Interviewer: A phenylalanine on one of the target's strands lies against both of the binder's contacting helices. What are the two proteins?

Designer: The target is an Mth938-like domain-containing protein from Clostridia, and its partner is an 82-residue minibinder. Every structure and outcome here is a computed prediction, plausible but untested.

Interviewer: The target sequence is MVREVRYCFWGKLNVGGSVYDRDVVLMGDEVAPWPREKSHVVSTRDLERVLQYRPELLIFGTGFGERMEVPEEVQRTLTARGISTLVLPTQQACIHYNHHLGRRKVAACLHLFC

The starting binder is SFLDMPNLTRKQLKEFLKEIALRVKKLIELAPELQEELAETYFKIASAFINGEDVKEVSKKAVKFARSLKKKIKKAEKKKNN

Computed backbone of the complex, before any changes:
């Protein structure tokens, strides 16, 4: 069952009718918690589960304040594994995720706050 | 804030949607029970914009929503200020 984002706003995400109030990773039918070592900086260790999923496209939602950074080092690691990336404000990230859902193997790592 | 301009460019509509998002956030704070309705309505308009739907049609929806938000915020602020 395809689970699209129904809405995303500050601190709340609705995927397939279920509401989440923490940062999440979206991988096919799965919505999982997405804790990070540093609140606003992504590391490769934060991506271990999504890398095992092996998406063709990984979308990062940087928050509604756009405070989350995806360092160049992390992006190079993704490129080396053949993974395309988009780094967008979280509202745009959710919309792009929905666009690619069912068309490519897409995953999203979403920061729901600043 | 409201745009009284008759024909928004795509760039102007983008900035207007950012203003609308802040008003949605404010109204949800004042009236949390409206969160689902407001968040879903905003998401649909933002999706139409990002997916490249006609700027004139998206602008009409955005203006209508912004006017509704302005009215509801004023009403909710009166209830909170007693």
């Amino acid at each position: 069952m395809v689970r699209e984002v129904r809405y995303c706003f500050w601190g709340k995400l609705n995927v397939g009718g279920s509401v989440y109030d923490r940062d999440v990773v979206l991988m096919g039918d799965e919505v999982a918690p997405w804790p990070r070592e540093k609140s606003h900086v992504v590391s490769t260790r934060d991506l271990e589960r999504v890398l095992q999923y092996r998406p063709e496209l990984l979308i990062f939602g940087t928050g509604f304040g756009e405070r989350m950074e995806v360092p160049e080092e992390v992006q190079r690691t993704l490129t080396a594994r053949g993974i395309s990336t988009l780094v967008l404000p979280t509202q745009q990230a959710c919309i792009h995720y929905n666009h690619h859902l069912g068309r490519r193997k897409v995953a999203a790592c979403l920061h729901l706050f600043c | 804030s409201f745009l009284d301009m008759p024909n928004l460019t795509r760039k102007q509509l983008k900035e207007f949607l950012k203003e609308i998002a802040l008003r949605v956030k404010k109204l949800i704070e004042l009236a949390p029970e409206l969160q689902e309705e407001l968040a879903e309505t905003y998401f649909k308009i933002a999706s139409a914009f990002i997916n490249g739907e006609d700027v004139k049609e998206v602008s009409k929806k955005a203006v209508k929503f912004a006017r509704s938000l302005k009215k509801k915020i004023k009403k909710a602020e009166k209830k909170k200020n007693n």

How do they meet?

Designer: That phenylalanine is target F9. The binder's first helix lies against it, while the second runs across target Y7 and F9 to a target helix bearing Q91 and I95. Each mutant changes the binder and is compared with the working design, the best so far.

Interviewer: What does S1->N do?

Designer: Predicted binding is about the same. Neither side chain on this terminal loop makes steady contact with the target.

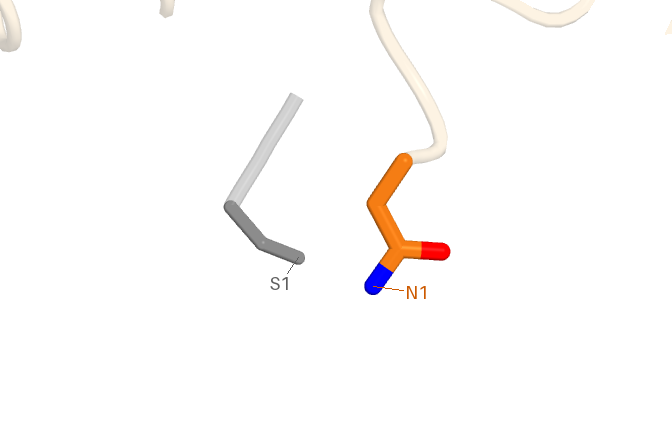
S1->N, with the old binder laid onto the new pose, the old side chain gray and the new orange; target residues, blue in close-ups, are too distant to appear. Each close-up shows one of several predicted models, with close polar atoms joined by dashes; only those that persist from model to model count as bonds in the text.

Interviewer: And K25->Y + E36->D?

Designer: Again, predicted binding hardly changes. On the first helix, tyrosine keeps lysine's contact with target F9 but loses W10. On the second, aspartate still packs against and hydrogen-bonds to target Y7, so the shorter acid seems adequate.

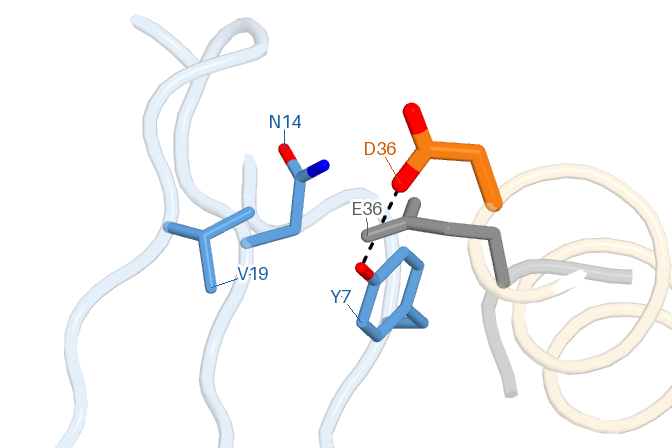
E36->D beside target Y7, N14 and V19.

Interviewer: What about E40->S?

Designer: It leaves predicted binding much as it was. This second-helix glutamate only grazes target R6 and Y7, and serine just brushes Y7, so there is probably little to lose.

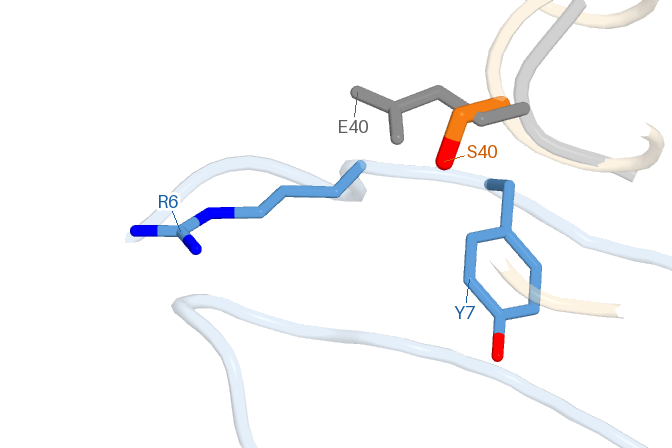
E40->S with target R6 and Y7.

Interviewer: And E40->D?

Designer: Predicted binding is weaker. Aspartate grazes the same target residues as glutamate, so the contacts don't explain it.

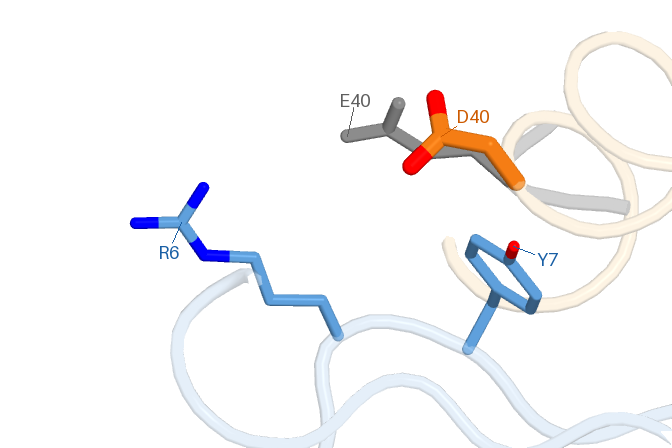
E40->D with target R6 and Y7.

Interviewer: How does E40->K + I50->R fare?

Designer: It is a far poorer predicted binder, with no reliable placement on the target. Lysine could repel target R6, and arginine puts a charge where binder I50 rested on hydrophobic target I95. Either could be responsible.

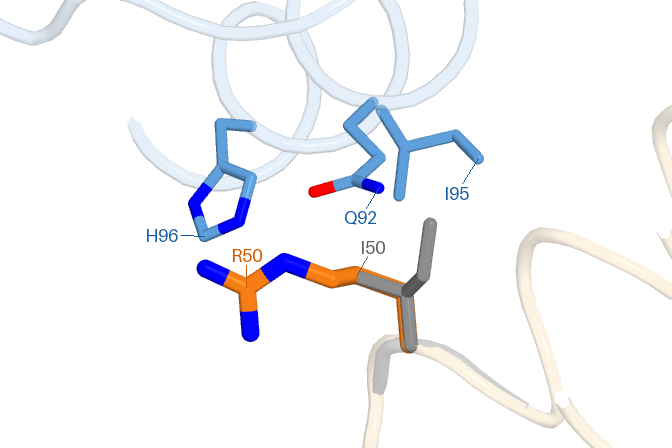
I50->R, laid onto the earlier pose, near target Q92, I95 and H96.

Interviewer: What happens with F43->L + A46->S?

Designer: Predicted binding is much weaker, and the model cannot settle on an arrangement. Binder F43 normally nestles between target V5, R6 and Y7 on one side and Q91, C94 and I95 on the other. Leucine may fill that space poorly, though serine also adds polarity near target I95.

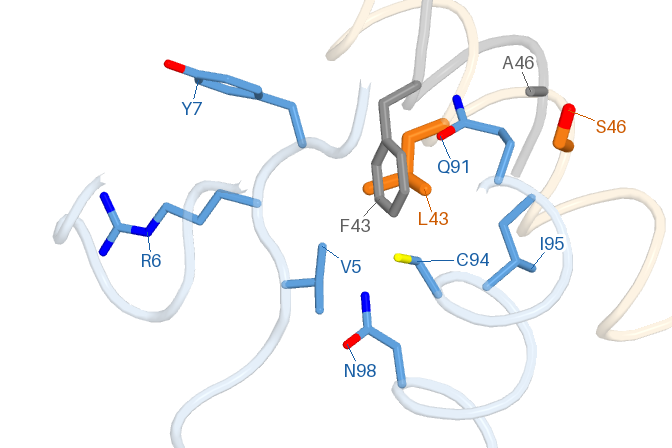
F43->L + A46->S with target V5, R6, Y7, Q91, C94, I95 and N98.

Interviewer: And F43->Y?

Designer: That is a poorer predicted binder. Tyrosine retains most of the ring's contacts and hydrogen-bonds to target N98, but loses C94. The new bond may not repay the cost of burying a hydroxyl.

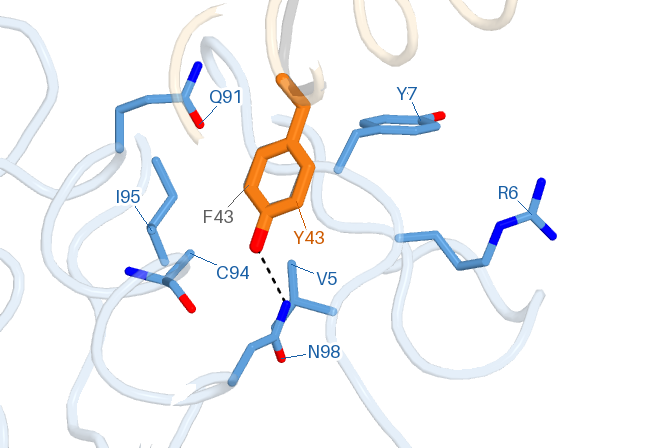
F43->Y among target V5, R6, Y7, Q91, C94, I95 and N98.

Interviewer: What about F43->Y + I50->V?

Designer: Predicted binding is weaker here too. Tyrosine behaves as before, while valine keeps target I95 and adds H96. F43->Y alone already loses ground, so valine's effect is unclear.

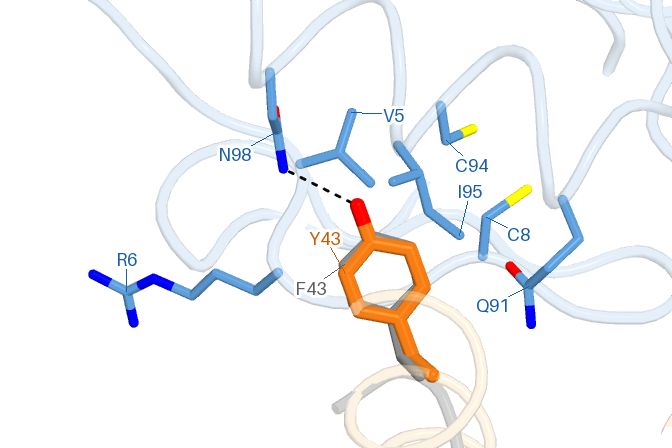
F43->Y among target V5, R6, C8, Q91, C94, I95 and N98.

Interviewer: What does A21->D bring?

Designer: Weaker predicted binding. Alanine on the first helix barely reaches target F9, and aspartate brushes Q91 instead. Binder V24 and K25 both lose F9, and K25 loses target W10, suggesting that the charge pushes this helix off the aromatic patch.

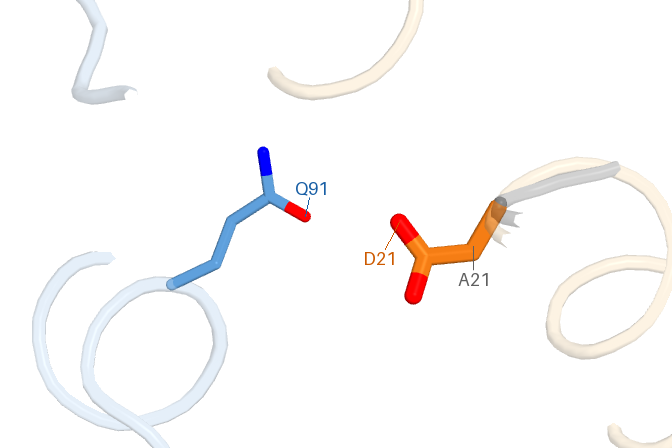
A21->D near target Q91, with the old binder laid onto the new pose.

Interviewer: And E36->Y?

Designer: The mutant is a much poorer predicted binder. Tyrosine still touches target Y7 but lacks the hydrogen bond both acids make, and binder V24 and K25 come off target F9. The bulky ring may unsettle the wider fit.

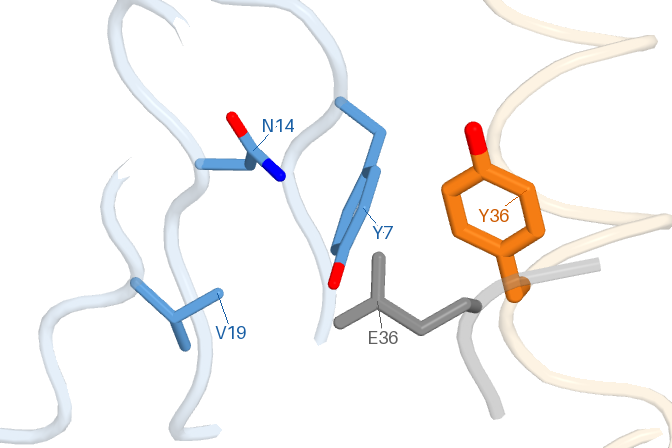
E36->Y beside target Y7, N14 and V19.

Interviewer: How about I50->W?

Designer: Predicted binding is stronger, and this becomes the working design. Isoleucine touches target I95, whereas tryptophan spans both I95 and Q92. Its broad ring probably covers more of the target helix.

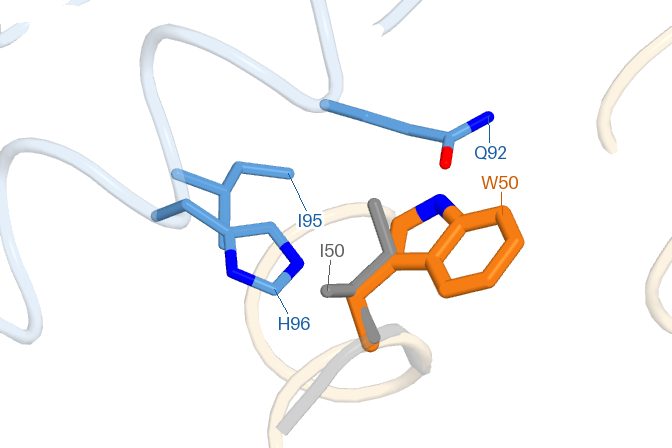
I50->W with target Q92, I95 and H96.

Interviewer: What comes of A46->R?

Designer: A poorer predicted binder. Alanine, on the second helix, only skims target Q91 and I95. Arginine packs against I95, but a long, charged side chain may be costly to fit there.

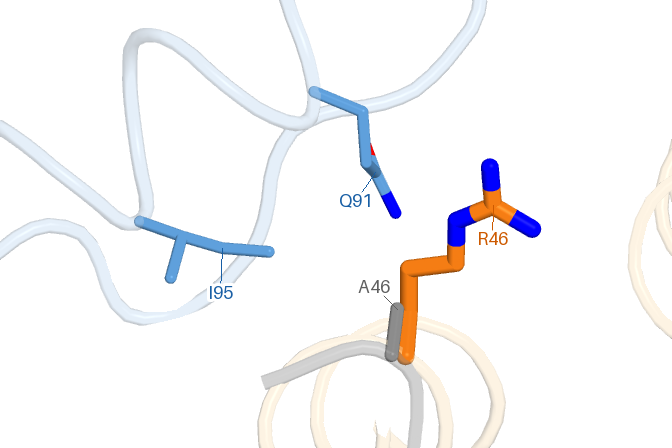
A46->R with target Q91 and I95.

Interviewer: And E36->D + F43->S?

Designer: Predicted binding is weaker. Aspartate hydrogen-bonds to target Y7. Serine touches Y7 and bonds to the backbone of target C8, but gives up the rest of the ring's packing. That loss is the likelier cause, since E36->D appeared earlier in a neutral pair.

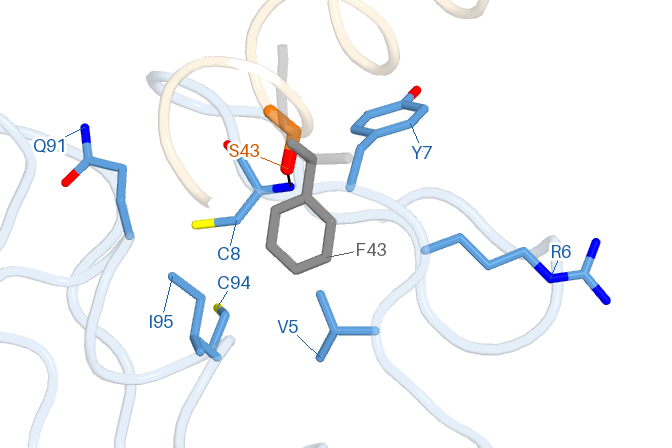
F43->S among target V5, R6, Y7, C8, Q91, C94 and I95.

Interviewer: What does A39->M + N51->L do?

Designer: It makes a better predicted binder, and both mutations join W50 in the working design. Methionine keeps alanine's contacts with target Y7 and F9 and extends to K12. Leucine packs against target I95 and H99, where asparagine merely grazed I95. Binder F43 gains target C8, although the first helix loses some contact. Added hydrophobic packing plausibly helps, but neither mutation can be credited separately.

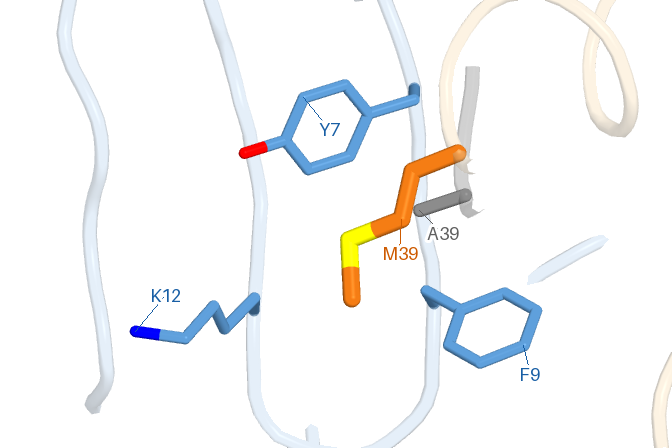
A39->M with target Y7, F9 and K12.

Interviewer: What about Y42->Q?

Designer: Predicted binding is stronger, so it is carried into the working design. Like tyrosine, glutamine on this second helix lies against target F9, and it also hydrogen-bonds to target Q91. Its polar tip may suit the boundary between aromatic and polar surface.

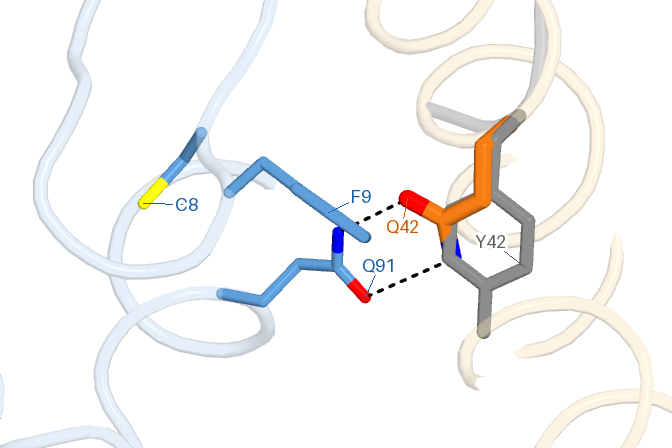
Y42->Q with target C8, F9 and Q91.

Interviewer: And S47->L?

Designer: This one is a poorer predicted binder. Serine and leucine both touch target I95, so the contacts offer no explanation, though crowding is possible.

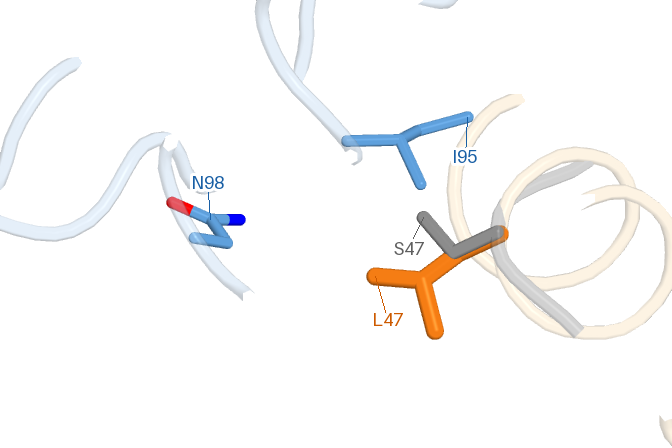
S47->L with target I95 and N98.

Interviewer: How does K25->Y + W50->N compare?

Designer: Predicted binding is weaker. Tyrosine keeps target F9 and adds a hydrogen bond to the backbone of target W10. Asparagine still reaches target Q92 and I95, but with far less nonpolar surface than tryptophan. That may be the cost, although the pair isolates neither mutation.

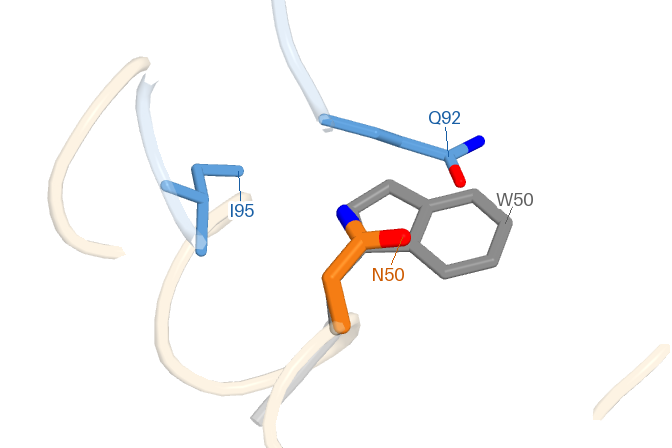
W50->N with target Q92 and I95.

Interviewer: Which design comes out best?

Designer: The one carrying A39->M + Y42->Q + I50->W + N51->L. Its predicted binding is far stronger than the starting binder's, and its interface is modelled with confidence.

Its sequence is SFLDMPNLTRKQLKEFLKEIALRVKKLIELAPELQEELMETQFKIASAFWLGEDVKEVSKKAVKFARSLKKKIKKAEKKKNN

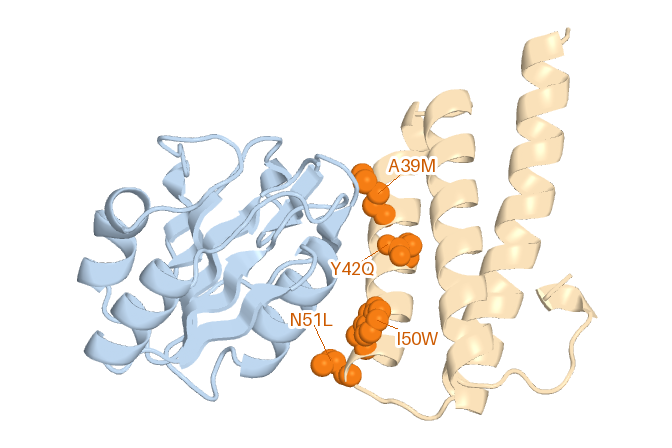
The final complex, target pale blue and binder pale orange, with side chains that differ from the start as orange spheres.

Interviewer: So what does this target want from a binder?

Designer: The predictions favor phenylalanine at binder position 43, between the target's strand and helix, and broad nonpolar cover over target I95, supplied by W50 with L51 alongside. Around target F9, they favor packing from binder V24, K25, I28 and M39, though M39 and L51 are supported only as a pair. Polar groups suit particular spots: glutamine at binder position 42 for target Q91, and an acid at 36 for target Y7. Binder E40 forms a salt bridge with target R6 in the final model, although serine did about as well earlier.

They argue against replacing binder F43, or introducing tyrosine at 36 or aspartate at 21 or 40. Binder positions 46 and 47 seem best left small, since arginine and leucine there touch the target yet weaken predicted binding.